# Designing an antibody against a DUF4258 protein

A tyrosine on one strand of this bacterial DUF4258 domain-containing protein offers a binder both an aromatic ring to lean on and a partner for hydrogen bonds. The site around it mixes hydrophobic and charged residues, and our binder is an antibody Fv.

Target: MNNDRRGWVSMRQFKWIEWNLQKIEAHGLSAEEVEPAFDHVFSLQQRRDGSFQMFAATPAGRRIWVIWRYDREEDEIPDIFGELGEVPIFVITAY

Starting design: VH: QVQLVQSGAEVKKPGASVKVSCKGSGYAFALGRMHWVRQAPGQRLEWIGEILPLLKRARYNQKFKGRVTLTVDISASTAYMELSSLRSEDTAVYYCARKVSMSKPKHIWGQGTLVTVSS VL: DVVMTQSPLSLPVTPGEPASISCRSSQSLVDSEGDTYLNWYLQKPGQSPQLLIYGASRRASGVPDRFSGSGSGTDFTLKISRVEAEDVGVYYCMQHVKRPRTFGQGTKVEIK

Modelled complex:
Amino acid sequence: MNNDRRGWVSMRQFKWIEWNLQKIEAHGLSAEEVEPAFDHVFSLQQRRDGSFQMFAATPAGRRIWVIWRYDREEDEIPDIFGELGEVPIFVITAY
Amino acid sequence: QVQLVQSGAEVKKPGASVKVSCKGSGYAFALGRMHWVRQAPGQRLEWIGEILPLLKRARYNQKFKGRVTLTVDISASTAYMELSSLRSEDTAVYYCARKVSMSKPKHIWGQGTLVTVSS
Amino acid sequence: DVVMTQSPLSLPVTPGEPASISCRSSQSLVDSEGDTYLNWYLQKPGQSPQLLIYGASRRASGVPDRFSGSGSGTDFTLKISRVEAEDVGVYYCMQHVKRPRTFGQGTKVEIK
Repeated sequence: MNNDRRGWVSMRQFKWIEWNLQKIEAHGLSAEEVEPAFDHVFSLQQRRDGSFQMFAATPAGRRIWVIWRYDREEDEIPDIFGELGEVPIFVITAY
Repeated sequence: QVQLVQSGAEVKKPGASVKVSCKGSGYAFALGRMHWVRQAPGQRLEWIGEILPLLKRARYNQKFKGRVTLTVDISASTAYMELSSLRSEDTAVYYCARKVSMSKPKHIWGQGTLVTVSS
Repeated sequence: DVVMTQSPLSLPVTPGEPASISCRSSQSLVDSEGDTYLNWYLQKPGQSPQLLIYGASRRASGVPDRFSGSGSGTDFTLKISRVEAEDVGVYYCMQHVKRPRTFGQGTKVEIK
């Protein structure tokens, strides 16, 4: 039921930790709702600190704001087979 | 439905450069990588490189070192591949390709751009 | 570079019969987390390639269940349980565990 969340790019397209899961859960959102919202974006802009702000819809039609960045830790970690080059998305918050 | 529409066929002389465009749509264009792949006549597919539009960060196959440049114009939803110092062995169909979806595994490819290099 | 080797390179088939395509890599396609970075593509005549299988065994969206992938490490197989006329074209395996991403030679499937 929840085993279809991996994609082709890296199985690790989004980075979730307890901190950011709690941030979105405080607004009644789950990772399973926020991830597909990246496929239904109405606006996108970059903030002064380099993070991104987007207005999007969940599959159920809820309109949400998502603040996110590319995960810088993954950019600095070499892989054991060469350069994977995948930059996971770190959701800072969504509401 | 998302589409990738590439610029038309080109005929070039050895030593020239070519710039192929690949136009997408919507905010999804900016969120995922754009890959470039070519196929010479009767040959296998060959990965040229990739670019992540929001970071404008390109990675290249070292085979093309110094001859290929990948760029993007986010406001125009268009990616570009420029290949310089063309040789006859660069004759190929050039494709752009990307994921359709950030959450689901589906790719879309442009229609291909034939580049012919002949003297 | 990781070398990808397909066999056979030409595969004439009778409609309704199964088909099997092999792909071997010169290095393991499994990353440190246990994920496998092997894709299969189909290029139908006159068309751009399309993704069929990712992660060695997972079907892409909209791909019929007659297509299945298997294998591990360096040896991989694509199977078509019952070939249909629309399945003709060239099949490629591709690895993306390392850059550059590399493709096999292709297997041309055609109706005999």

Antibody residues are marked HC (heavy chain) or LC (light chain) and numbered sequentially along each chain. Unmarked residues, like that tyrosine, Y70, belong to the target. Every structure and outcome here is computed, with no measurement behind it.

1. What do the swaps HC H107Q and LC Y37F do? Prediction: the modelled interaction holds about level, so the start remains the running best. In a shifted pose, HC Q107 leaves W8. Lacking a hydroxyl, LC F37 loses the hydrogen bond to R12 but settles against P78 and I80, which may compensate.

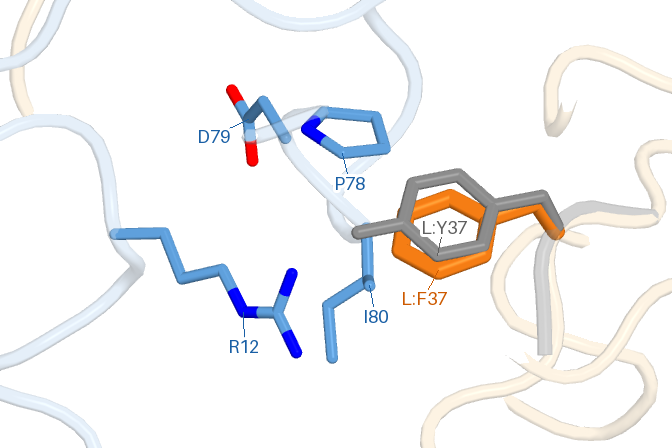
LC Y37F near R12, P78 and I80, with the old binder overlaid on the new pose (old side chain gray, new orange, target blue). Each close-up shows one of several predicted models, with close polar atoms joined by dashes; the text goes by what most predictions agree on, which may be fewer bonds.

2. How do HC L52F and HC L54V fare? Prediction: the modelled interaction gets weaker. HC L52 had rested on Y70 and V87, and HC L54 on L44, F52, W68 and Y70. The new shapes may fit this hydrophobic patch less well, but there is no reliable pose to check.

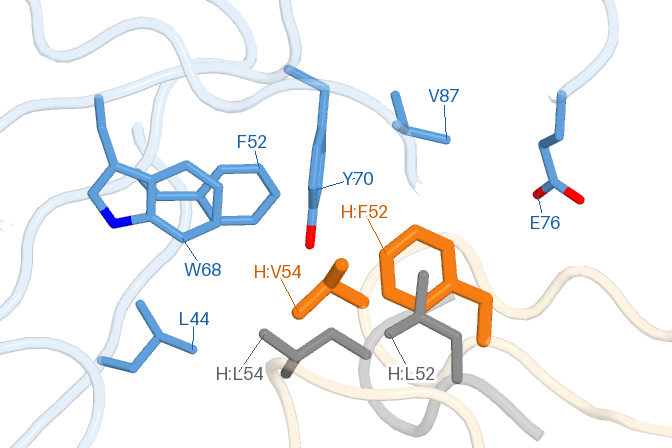
HC L52F and HC L54V with F52, W68, Y70 and V87.

3. What about LC Y37M with LC R99P? Prediction: little changes in modelled strength. The pose moves, and hydrogen bonds to R12 and the E83 backbone disappear, as neither new side chain can replace them. Both bonds seem dispensable here.

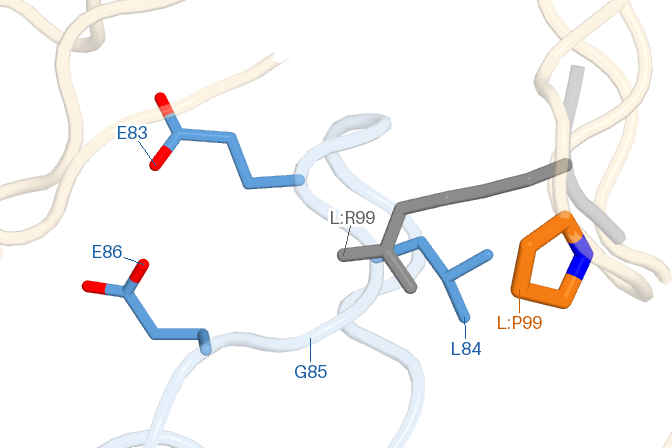
LC R99P beside the target loop from E83 to E86.

4. Does pairing LC D35N with LC Y37F matter? Prediction: this design roughly ties the running best. Neutral LC N35 gives up M11 and the salt bridge to R12. LC F37 again finds P78 and I80 in a shifted pose, perhaps offsetting the loss.

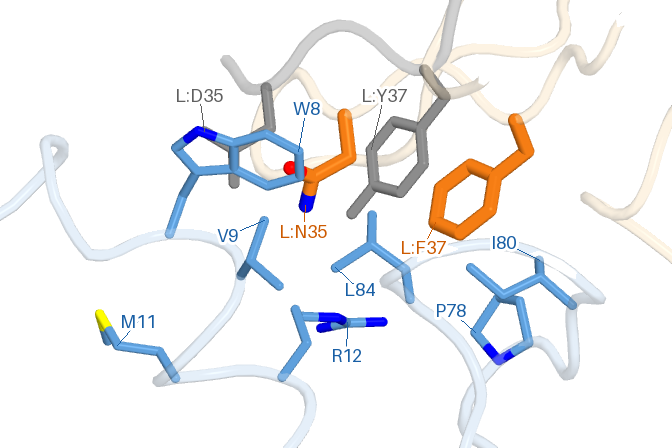
LC D35N and LC Y37F with M11, R12, P78 and I80.

5. What follows from HC L31F and HC R59H? Prediction: the modelled interaction is about as strong as before. The larger HC F31 keeps F38 and W68 and adds V41 and L44, but the pose shifts and LC Y54 leaves W8. HC position 59 has no lasting contact either way.

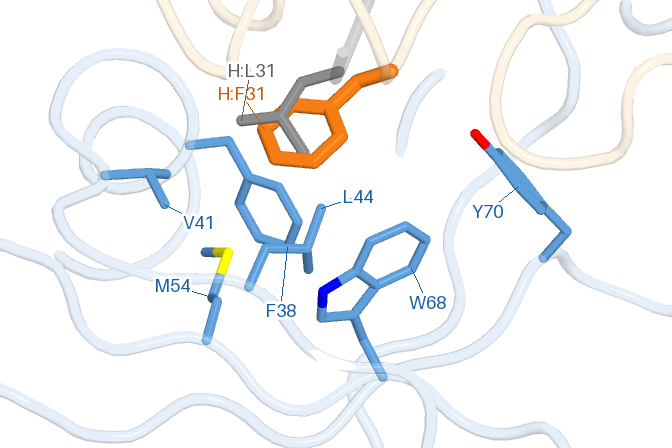
HC L31F among F38, V41, L44 and W68.

6. What happens with HC Y27W and HC S103L? Prediction: the modelled interaction gets stronger, making this the running best. HC W27 still lies along V41 to L44 and adds a hydrogen bond to the F42 backbone, which its ring NH can donate. HC L103 keeps P36 but loses its bonds to D39 as the pose adjusts. The new bond may help, though neither swap is tested alone.

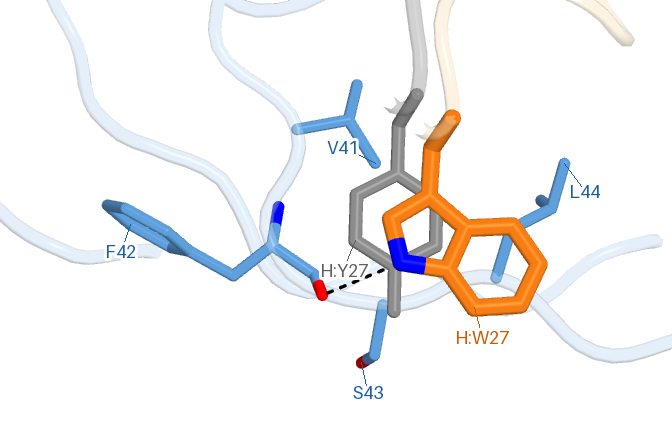
HC Y27W alongside V41, F42, S43 and L44.

7. Where do HC L52W, HC L54S and LC N39L lead? Prediction: to a much weaker modelled interaction. No dependable pose emerges. LC N39 had only grazed the target, so likelier causes are bulky tryptophan crowding Y70 and small, polar serine uncovering the hydrophobic patch.

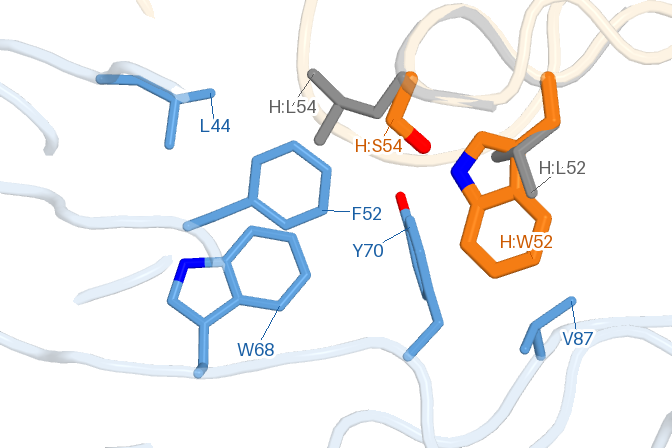
HC L52W and HC L54S overlaid on the earlier pose, near F52, W68 and Y70.

8. What comes of HC R33D, HC M102D and LC D35Y? Prediction: the modelled interaction weakens sharply. The salt bridges from HC R33 to E76 and from LC D35 to R12 vanish, as does the backbone bond from HC M102 to D39. The pose moves, plausibly because the target's acidic residues repel the new aspartates.

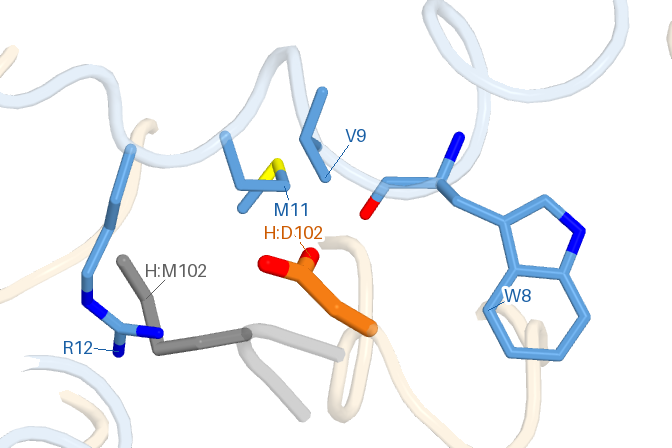
HC M102D near M11 and R12, with the old binder overlaid on the new pose.

9. How about HC A28S, HC R33K and LC H96P? Prediction: a stronger modelled interaction, and a new running best. HC K33 stays positive, trading the E76 salt bridge for contact and a backbone hydrogen bond with E86. HC S28 has no steady partner, and LC P96 only skims the target. The gain may come from the shifted pose, where HC L31 bonds to Y70, HC L55 reaches F52 and HC R59 pairs with D75.

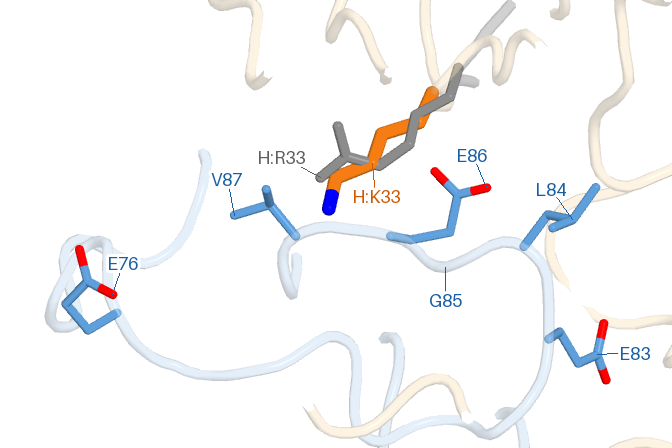
HC R33K with E76, G85, E86 and V87.

10. What do HC L55S, HC S101T and LC Y37F bring? Prediction: the modelled interaction gets weaker. HC S55 lets go of F52 and Y70, HC T101 meets D39, and LC F37 loses hydrogen bonds to R12 and I80. Earlier designs tolerate LC Y37F, which points toward the lost leucine, although LC Y37 has more to lose in this running best.

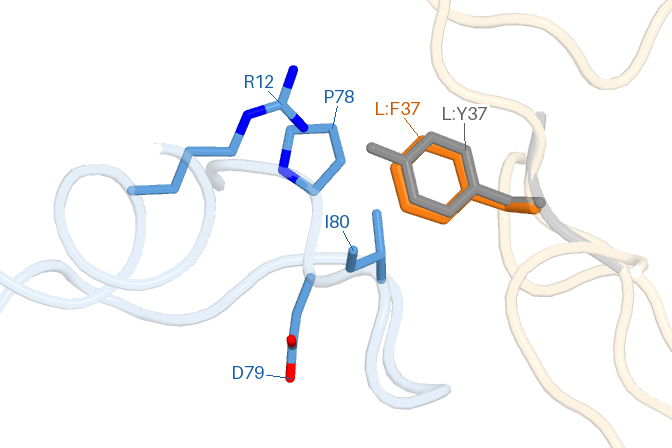
LC Y37F near R12, P78 and I80, with the old binder overlaid on the new pose.

11. What if HC L54F joins LC Y37I and LC N39K? Prediction: modelled binding weakens. Despite its size, HC F54 loses W68, suggesting that shape matters as well as greasiness. LC I37 forfeits the tyrosine's hydrogen bonds, while LC K39 moves its bond from the G82 backbone to that of F81, so the cause may be shared.

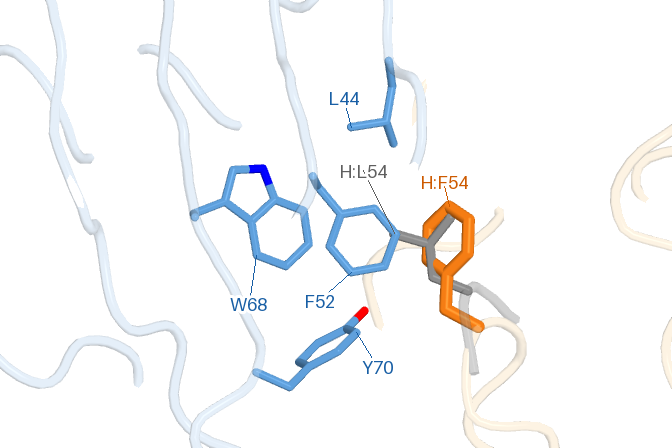
HC L54F with L44, F52, W68 and Y70.

12. How do HC G32K, HC L52Q and LC N39S play out? Prediction: the modelled interaction is essentially unchanged, and the running best stays. HC Q52 leaves V87 but remains on Y70 and hydrogen bonds to it, so a polar residue seems acceptable there. HC K32 leans on E86, while LC S39 loses the bond to G82.

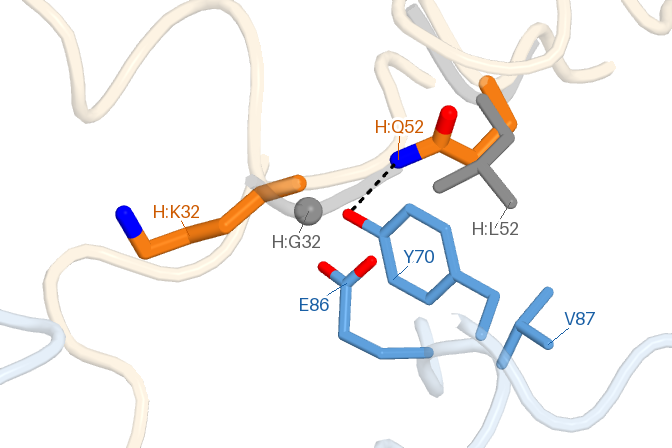
HC L52Q and HC G32K with Y70, E86 and V87.

13. What is the effect of HC W27F, HC K33L and HC R57Y? Prediction: a weaker modelled interaction. HC F27 cannot donate a side-chain bond to F42 and loses that whole stretch, while uncharged HC Y57 drops the D75 salt bridge. HC L33 keeps the lysine's contacts and adds V87, making it a less likely culprit.

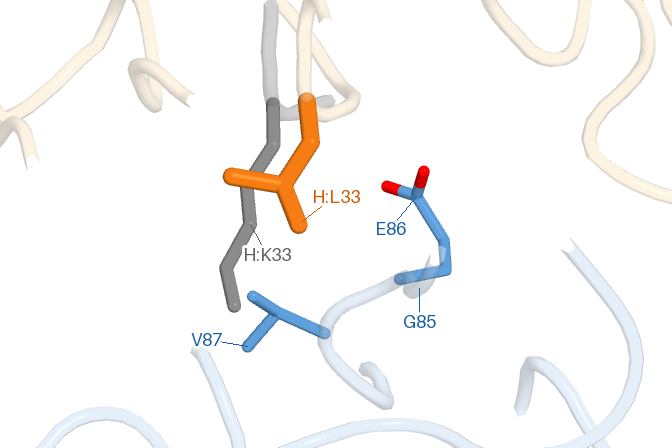
HC K33L beside G85, E86 and V87.

14. And HC L52S, HC L54V and LC R101Y? Prediction: the modelled interaction gets far weaker. HC S52 loses Y70 and V87, and the shorter HC V54 no longer reaches L44 or W68. LC R101 was hardly engaged, so thinner hydrophobic contact probably explains the drop.

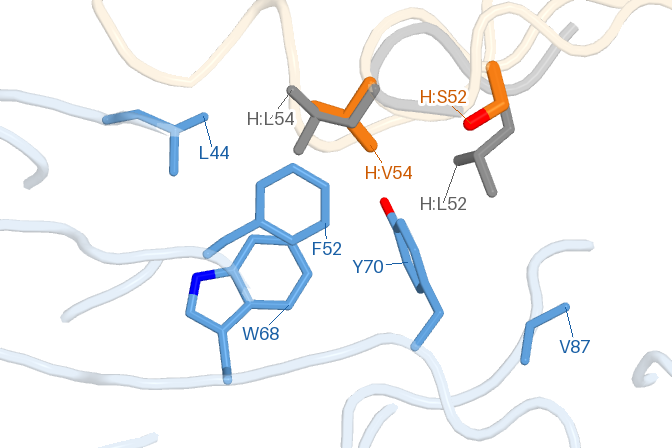
HC L52S and HC L54V with L44, W68, Y70 and V87.

15. What results from HC L31D, LC D35T and LC Y37F? Prediction: modelled strength falls steeply. Without a trustworthy pose, the reason is inferred. Design 4 tolerates similar LC swaps, so suspicion falls on putting a charge where HC L31 had nestled against F38 and W68.

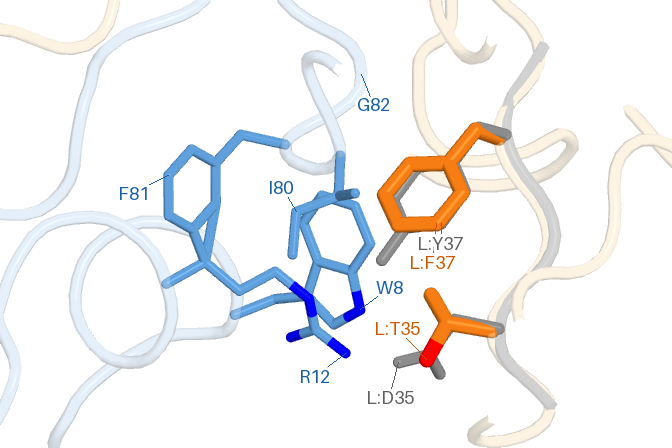
LC D35T and LC Y37F overlaid on the earlier pose, near W8, R12 and I80.

16. How does a design with HC H107K, LC M94Y and LC V97F compare? Prediction: the modelled interaction stays about even, and the swaps are not kept. HC K107 forms a salt bridge with E83, LC Y94 hydrogen bonds to it, and LC F97 only brushes L84. LC Y37 loses its bond to R12, possibly cancelling the gains.

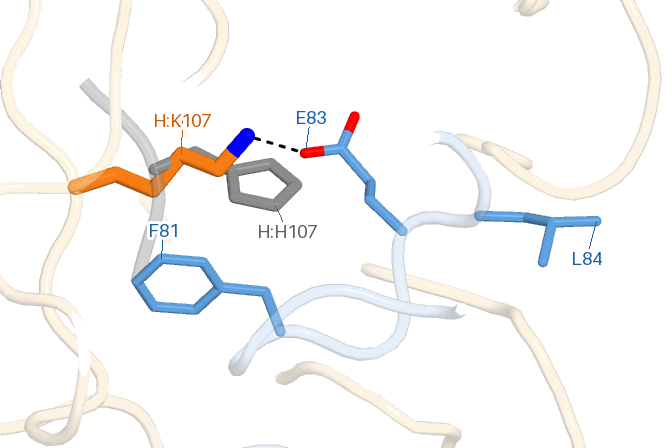
HC H107K with F81, E83 and L84.

17. What do HC L31I, HC K104T and LC D31N change? Prediction: the modelled interaction gets stronger, and this becomes the running best. HC I31 keeps F38, W68 and the backbone bond to Y70 while adding L44. The other swaps remove charges with little or no target contact. Isoleucine may fit better, but phenylalanine also reaches L44 in design 5 without a gain, so contacts alone do not settle it.

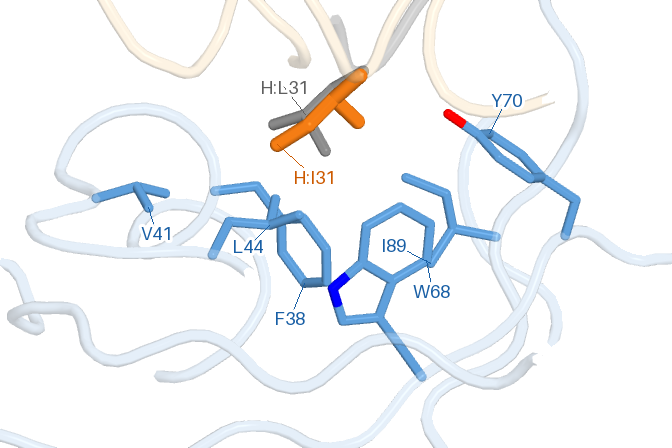
HC L31I among F38, L44, W68 and Y70.

Design 17 is the overall best, carrying HC Y27W, A28S, L31I, R33K, S103L and K104T, plus LC D31N and H96P. Its predicted interaction is far stronger than the start's, with moderate confidence in the interface.

Final design: VH: QVQLVQSGAEVKKPGASVKVSCKGSGWSFAIGKMHWVRQAPGQRLEWIGEILPLLKRARYNQKFKGRVTLTVDISASTAYMELSSLRSEDTAVYYCARKVSMLTPKHIWGQGTLVTVSS VL: DVVMTQSPLSLPVTPGEPASISCRSSQSLVNSEGDTYLNWYLQKPGQSPQLLIYGASRRASGVPDRFSGSGSGTDFTLKISRVEAEDVGVYYCMQPVKRPRTFGQGTKVEIK

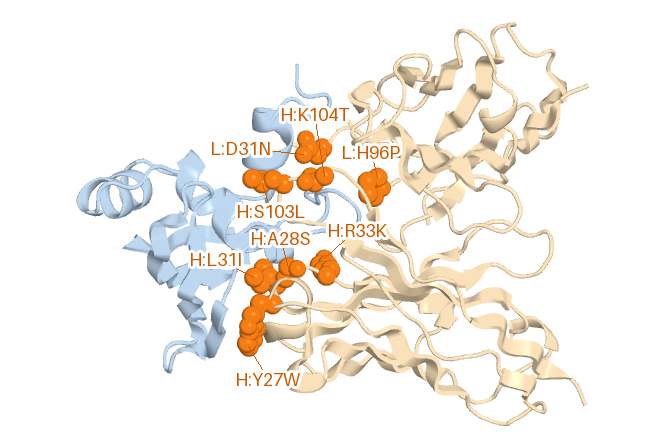
The final complex, target pale blue and binder pale orange, with side chains that differ from the start as orange spheres.

What does this target want? The predictions favor well-fitted hydrophobic side chains over F38, L44, F52, W68 and Y70, supplied by HC I31, HC L52, HC L54 and HC L55. Every design that replaces HC L54 is predicted weaker, though always alongside other swaps, whereas HC position 52 tolerates glutamine. Nearby, they favor HC W27, a large ring that can bond to the F42 backbone.

Around that core, the best model has HC K33 by E86, positive HC R57 paired with D75, and nonpolar HC M102 and HC L103 against F38 and P36 respectively. The light chain's polar contacts with R12 look more negotiable. The predictions argue against shrinking the heavy chain's core leucines to serine or valine, and against placing aspartate on the hydrophobic patch or beside the target's own acidic residues.